# Nanobody mutations against a Clostridiales DNA-deoxyinosine glycosylase

The target was DNA-deoxyinosine glycosylase from Clostridiales bacterium.

Target sequence: MGFAPVYDENSKILILGSFPSVKSREISFYYGNKQNRFWKTVCACFNVSVPETTVGKIEFLLNRRIALWDIVAKCKVKGSADSSIEVLETADLSMIFDTAKIEKVLLNGGLAYKLFEKAYGEYCLDKGIEYKKLSSTSPANPRFSKEEWEKELNDLR

Starting nanobody (VHH), numbered sequentially along the chain: QVQLQESGGGLVQAGGSLRLSCAASGSGFSVVKFGWYRQAPGKLRELVAAIYGEGNTKYADSVKGRFTISRDNAKNTVYLQMNSLKAEDTAVYYCNAMVYQGGSLTNYWGQGTQVTVSS

Computed backbone of the complex, before any changes:
Amino acid sequence: MGFAPVYDENSKILILGSFPSVKSREISFYYGNKQNRFWKTVCACFNVSVPETTVGKIEFLLNRRIALWDIVAKCKVKGSADSSIEVLETADLSMIFDTAKIEKVLLNGGLAYKLFEKAYGEYCLDKGIEYKKLSSTSPANPRFSKEEWEKELNDLR
Amino acid sequence: QVQLQESGGGLVQAGGSLRLSCAASGSGFSVVKFGWYRQAPGKLRELVAAIYGEGNTKYADSVKGRFTISRDNAKNTVYLQMNSLKAEDTAVYYCNAMVYQGGSLTNYWGQGTQVTVSS
């Protein structure tokens, strides 16, 4: 249902969303809705243009030591609408944590944060891994703060 | 599917040089990152050098200044120029390619080529 993670052994910061939007699933890559602020915001932190291709976006993330995934691995539609999503399983992040020395996890929005803290809060405390909720990059979020994102990504500059 | 073919390994005296090559073949893929890894007897496999599609590189501290990774995108080939070789560089060297294909990232590995540095 979701996308494969983007990461390698060089990754330092992990960014997690909750689950791909309908438009992202239609385009088959993360944050594919052009109105979503994720790509514009993250790329601007490094003074680069948003790459036009999926491969270019993957190369950007890896080169800048950013891992990317979603915390929801499986979900179920309750009722007749996609908005009635029940989370059945969170992603197994051990594949990333065992491969890369992740120092910080950035949660794109409240749902991602809630699910991550429940599943991995104690793990992060035990390993000294910092994690923080950031304002959702969704175009539906009127309280998006570009400055919040820039602050947390500054360590990668 | 992607196949990797390594070449250029062998026996060399300390202080000498070798150039490793690895060609990626197949259809319908893009190589996001090439890497050279090595494994000495009794040790874990370790990254030696990596090169990304935009040309950025990373090196292990133990080889920095002596080894140079490069790639030829037209040939889907990665090279490792190894200069000032030391006995400690003796290992099996593996080519790795991180490939984006069909919505997934997949790591492919070569069979390995032996590099032996004699004193």
């Amino acid at each position: 249902m979701g996308f494969a993670p983007v990461y390698d052994e060089n990754s330092k910061i992990l960014i997690l969303g909750s689950f791909p939007s309908v438009k992202s699933r239609e385009i088959s890559f993360y944050y594919g809705n052009k109105q979503n602020r994720f790509w514009k915001t993250v790329c601007a932190c490094f003074n680069v243009s948003v790459p036009e291709t999926t491969v270019g976006k993957i190369e950007f993330l890896l080169n800048r030591r950013i891992a990317l995934w979603d915390i929801v691995a499986k979900c179920k539609v309750k009722g007749s609408a996609d908005s009635s999503i029940e989370v059945l399983e969170t992603a197994d992040l051990s594949m990333i944590f065992d491969t890369a020395k992740i120092e910080k996890v950035l949660l794109n929005g409240g749902l991602a944060y809630k699910l991550f803290e429940k599943a991995y809060g104690e793990y992060c405390l035990d390993k000294g891994i910092e994690y923080k909720k950031l304002s959702s990059t969704s175009p539906a979020n009127p309280r998006f703060s570009k400055e919040e994102w820039e602050k947390e990504l500054n360590d990668l500059r | 599917q992607v196949q990797l073919q390594e070449s250029g390994g062998g026996l060399v005296q300390a202080g000498g040089s070798l150039r490793l090559s690895c060609a990626a073949s197949g259809s319908g893929f893009s190589v996001v990152k090439f890497g050279w890894y090595r494994q000495a007897p009794g040790k874990l496999r370790e990254l030696v050098a990596a090169i990304y599609g935009e040309g950025n590189t990373k090196y292990a501290d133990s080889v920095k200044g002596r080894f140079t990774i490069s790639r030829d995108n037209a040939k889907n080939t990665v090279y490792l120029q190894m200069n000032s070789l030391k006995a400690e560089d003796t290992a099996v060297y593996y080519c790795n390619a991180m490939v984006y294909q069909g919505g997934s990232l997949t790591n492919y590995w070569g069979q390995g080529t032996q590099v032996t540095v004699s004193s």

All structures here were modeled, and every effect on binding is a prediction drawn from them, with nothing measured.

## K58S

K58S left predicted binding about level with the starting design. The binder's Lys58, in CDR2, had rested against target Asn10, and the shorter serine hydrogen-bonded to that residue instead. Binder Tyr52 also gained a hydrogen bond to Asn10 and packing against target Asn63. These new contacts brought no net benefit, so the starting sequence remained the working design.

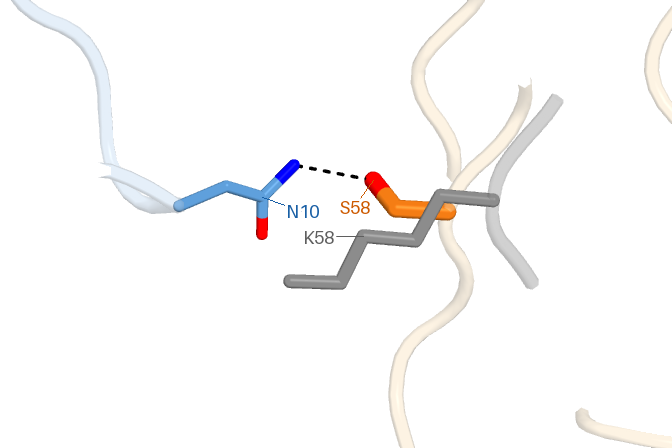
K58S beside target Asn10, with the old side chain in gray, the new one in orange and target residues in blue. Each close-up shows one of several predicted models, with close polar atoms joined by dashes; the text counts only contacts that most of the models share.

## K58H

Histidine at the same position also scored about even with the working design. It only grazed target Asn10, where lysine had packed. With three quite different side chains performing alike, this contact probably contributed little. Lys58 stayed.

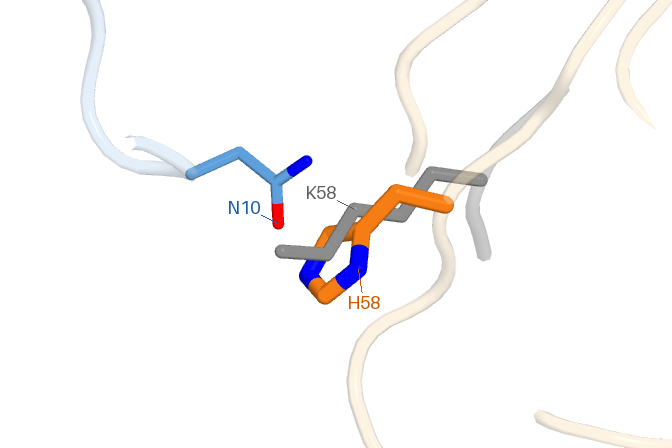
K58H with target Asn10.

## G103Y and S104E

This double mutant in CDR3 came out ahead in the prediction. Neither Gly103 nor Ser104 had made steady contact with the target. The new Tyr103 lay against target Ser28, while Glu104 still had no regular partner. Elsewhere, binder Glu54 was no longer close to target Glu59, which may have eased repulsion between the two negative charges. The comparison could not separate the two mutations, and both entered the working design.

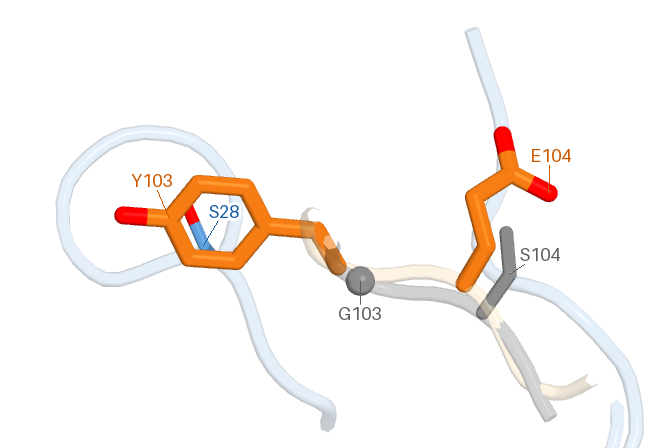
G103Y and S104E with target Ser28.

## G55F

With G55F in CDR2, predicted binding was stronger. Neither the glycine nor the phenylalanine touched the target consistently, and neighboring binder Asn56 lost its hydrogen bond to target Asn63. The contacts therefore did not explain the gain, although an effect on loop shape was possible. Phe55 was carried forward.

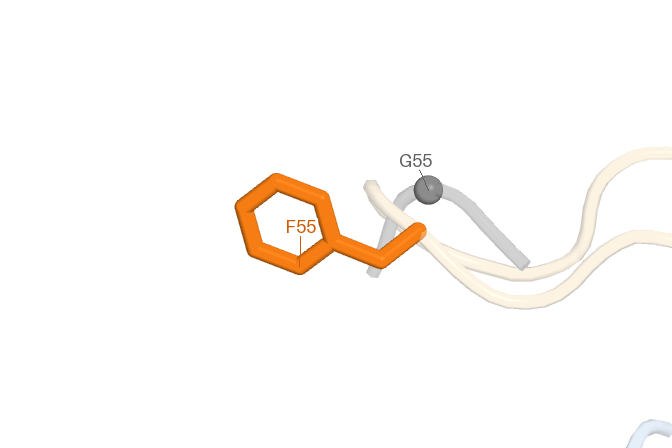
G55F, with no target residue near enough to be drawn.

## Y100I

The Y100I mutant was inferior by the score. Tyr100, in the binder's CDR3, had covered target Thr54, Val55 and Ile58, a largely nonpolar helical patch, and isoleucine only brushed those residues. Binder Ser30 also lost its packing on Val55.

Some changes looked favorable: binder Val32 reached target Val55, binder Tyr103 hydrogen-bonded to target Ser28, and binder Lys58 was no longer near the similarly charged target Arg65. They evidently did not compensate, which suggested that this patch needed the reach and flat face of a ring as well as hydrophobicity. Tyr100 was retained.

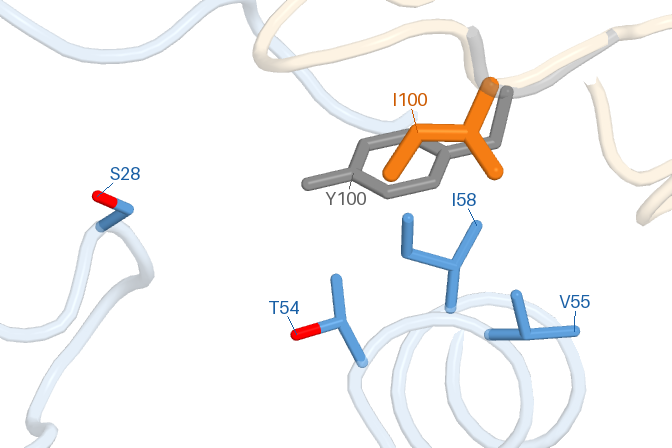
Y100I with target Ser28, Thr54, Val55 and Ile58.

## Y103G

Returning binder position 103 to glycine was superior by the score, even though it removed the packing against target Ser28. That contact was apparently dispensable, and glycine may have let CDR3 turn more comfortably. The result also hinted that S104E had been the useful half of the earlier pair, though it was never tested alone. The working design now carried G55F and S104E, with Gly103 restored.

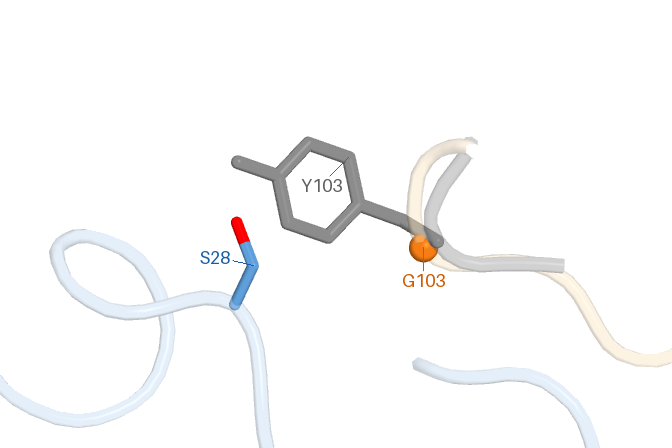
Y103G with target Ser28.

## G53A

Predicted binding was much weaker with G53A. In CDR2, Gly53 had made only glancing contact with target Glu59, and alanine lightly touched both Glu59 and Val55.

The larger changes were around it. Binder Tyr52 lost its hydrogen bond to target Asp8 and its packing on Asn63, and leaned on Glu59 instead. Binder Glu54 gained a backbone hydrogen bond to Glu59, but the two negative charges were close again. Binder Ser30 came off target Val55. One added methyl group thus seemed enough to shift the loop against the target helix, and Gly53 was kept.

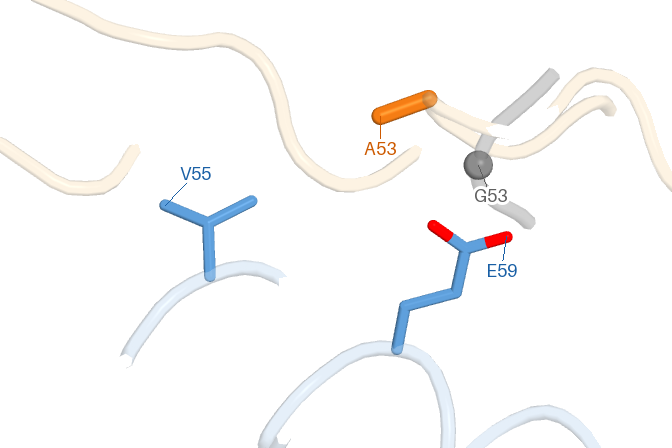
G53A with target Val55 and Glu59.

## S30T and Y100N

Together, S30T and Y100N came out far behind in the prediction, and the mutant could not be placed reliably on the target. In the working design, CDR1 Ser30 packed on target Val55, and Tyr100 on target Thr54 and Ile58. A small polar asparagine would be a poor substitute for a ring on that surface, but the branched threonine might also have interfered. Neither mutation was adopted.

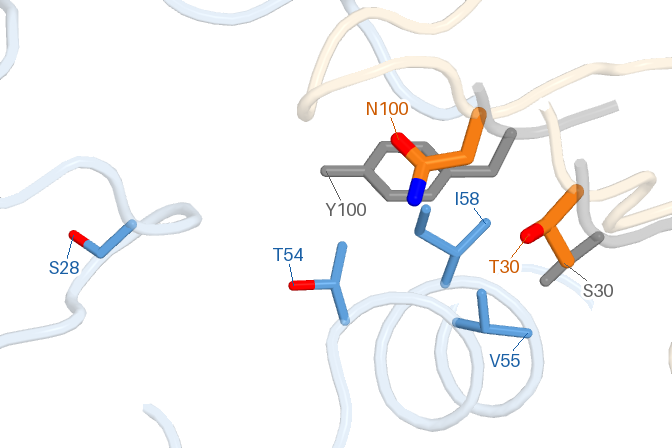
S30T and Y100N with target Ser28, Thr54, Val55 and Ile58.

## V32L and Y52F

The V32L and Y52F mutant was far inferior by the score, and its binding position was uncertain. Binder Val32, in CDR1, had fitted against target Ile58 and Glu59. Binder Tyr52 had hydrogen-bonded to target Asp8 while packing on Asp8, Leu62 and Asn63. Phenylalanine lacks the hydroxyl for that bond, and leucine needs more room than valine. Either could have caused the drop, and both were discarded.

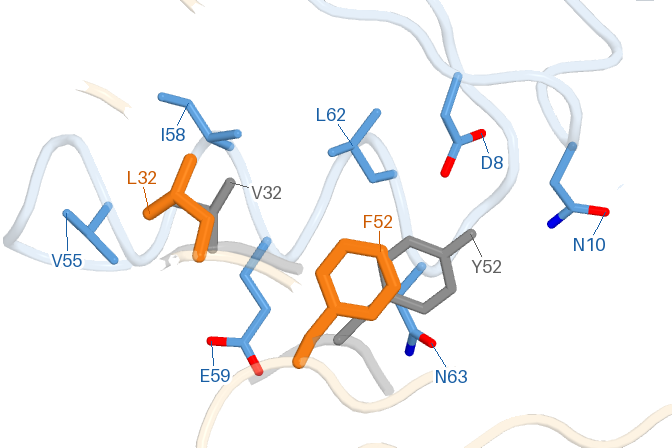
V32L and Y52F with target Asp8, Asn10, Val55, Ile58, Glu59, Leu62 and Asn63.

## Y100W

Y100W gave weaker predicted binding. Tryptophan kept the tyrosine's contacts with target Thr54 and Ile58 and extended to Phe29 and Val55, so lost packing could not account for the result. The bulkier double ring may have fitted less comfortably despite touching more of the target. Tyr100 stayed in the working design.

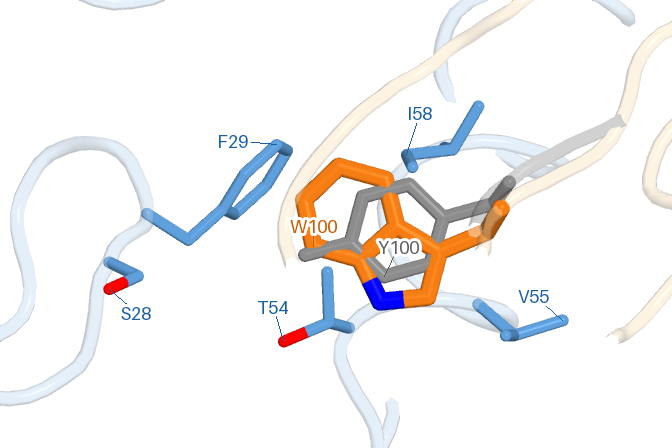
Y100W with target Ser28, Phe29, Thr54, Val55 and Ile58.

## K33R and G103K

This pair fell behind the working design in the prediction. Binder Lys33, in CDR1, had formed salt bridges with Asp8 and Glu9 in an acidic target loop. Arginine preserved both and added packing on Asp8. Lys103 packed against and hydrogen-bonded to target Ser28, which glycine had not done.

The added contacts did not explain the decline, and neither mutation could be singled out. The result was at least consistent with the earlier preference for glycine over a long side chain at 103. Both mutations were dropped.

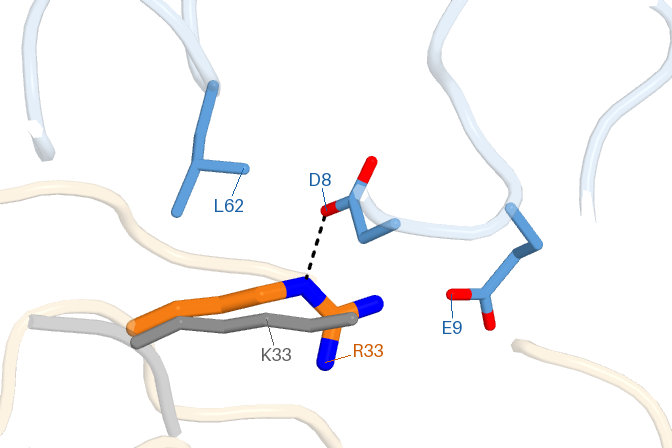
K33R with target Asp8, Glu9 and Leu62.

## Y100T

Threonine at binder position 100 made predicted binding much weaker and left no trustworthy model of the complex. It was probably too short and polar to replace the tyrosine's packing on target Thr54 and Ile58. With isoleucine and tryptophan also behind, tyrosine appeared to offer the best match of size and shape, and it was kept.

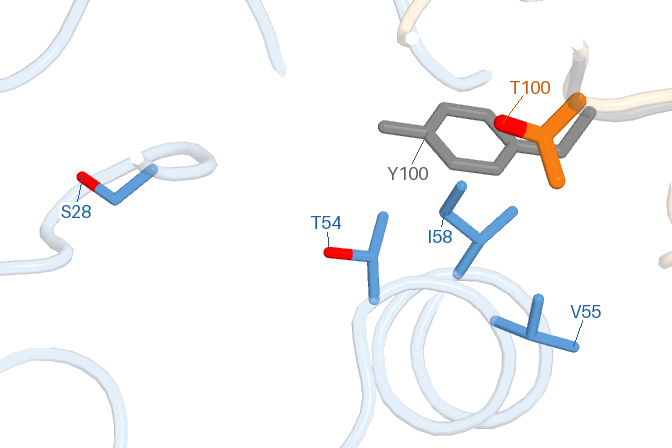
Y100T with target Ser28, Thr54, Val55 and Ile58.

## S30N and V32F

By the score, S30N with V32F was far inferior, and the nanobody's placement was again doubtful. Both mutations enlarged CDR1 side chains that already touched the target helix, Ser30 at Val55 and Val32 at Ile58 and Glu59. Crowding was a plausible cause, though it could not be assigned to either position. The working design was unchanged.

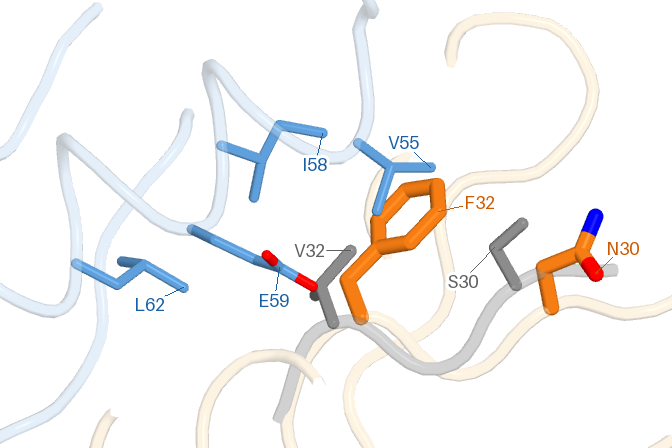
S30N and V32F with target Val55, Ile58, Glu59 and Leu62.

## Y52W

Y52W came out far behind in the prediction. Tryptophan still packed on target Leu62 and Asn63 and added Glu59, but it lost both the hydrogen bond and the packing that tyrosine had made with Asp8. Three other binder residues lost packing too: Ser30 on target Val55, Val32 on Glu59 and Tyr37 on Glu9. The larger ring seemed to give up a polar anchor and unsettle the surrounding interface, so Tyr52 remained.

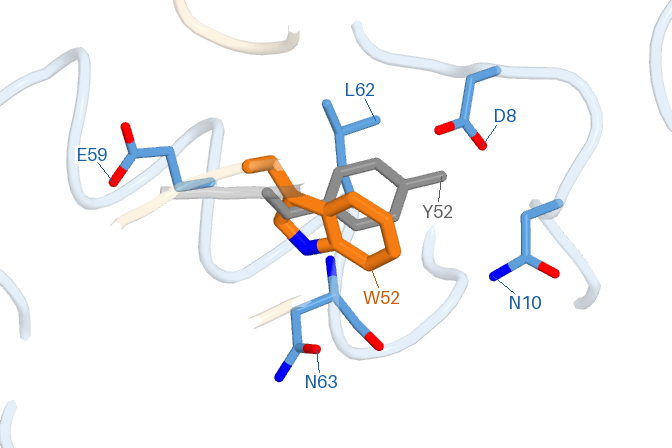
Y52W with target Asp8, Asn10, Glu59, Leu62 and Asn63.

## Y52G and L105N

Predicted binding was far weaker for Y52G with L105N, and no dependable binding arrangement emerged. Glycine removed the side chain that had linked target Asp8 to Leu62 and Asn63. In CDR3, asparagine put a polar amide where leucine had packed on target Val6 and Ile58. Either loss could have mattered, and neither mutation was kept.

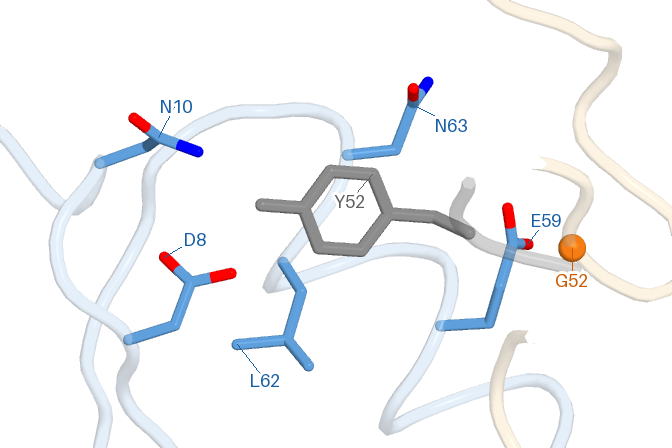
Y52G with target Asp8, Asn10, Glu59, Leu62 and Asn63.

## Final design

The best design overall was the one reached with Y103G, which differed from the start only by G55F and S104E. It was far superior to the starting nanobody by the score, and its interface was modeled with confidence. Neither new side chain made steady contact with the target, so their benefit was presumably indirect.

Final sequence: QVQLQESGGGLVQAGGSLRLSCAASGSGFSVVKFGWYRQAPGKLRELVAAIYGEFNTKYADSVKGRFTISRDNAKNTVYLQMNSLKAEDTAVYYCNAMVYQGGELTNYWGQGTQVTVSS

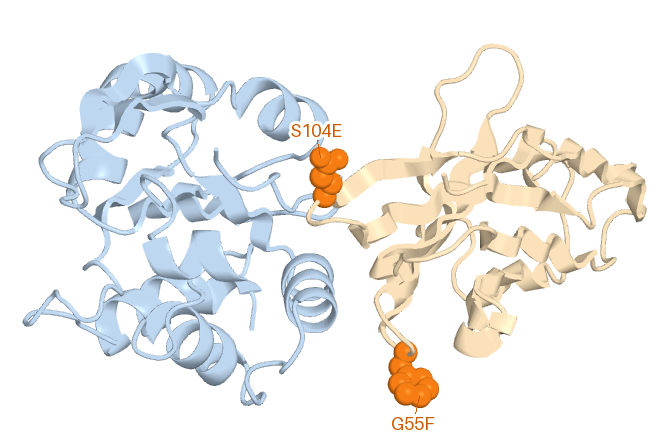
The final complex, with the target in pale blue, the binder in pale orange and the side chains that differ from the start as orange spheres.

## What the predictions favored

The favored binder met the target's acidic loop with positive charge and hydrogen-bonding groups. Lys33 paired with target Asp8 and Glu9, and framework Tyr37 bonded to Glu9. Tyr52 bonded to Asp8 while laying its ring on Leu62 and Asn63.

The target's helical face took closely fitted packing: binder Tyr100 on Thr54 and Ile58, Ser30 on Val55, Val32 on Ile58 and Glu59, Met98 on Leu62, and Asn56 on Asn63. Binder Leu105 bridged target Val6 and Ile58. Single mutants directly supported tyrosine at binder positions 52 and 100 and glycine at 53 and 103. Positions 30, 32, 33 and 105 were changed only in pairs, and 37, 56 and 98 were never varied, so their preferences were less certain.

The predictions argued against replacing either tyrosine, adding a side chain at binder position 53 and, more tentatively, enlarging the small CDR1 residues or bringing negative charge near target Glu59. Extra contacts with target Asn10 or Ser28 offered no clear benefit. They favored preserving the central contacts and varying nearby loop positions, as with Phe55 and Glu104.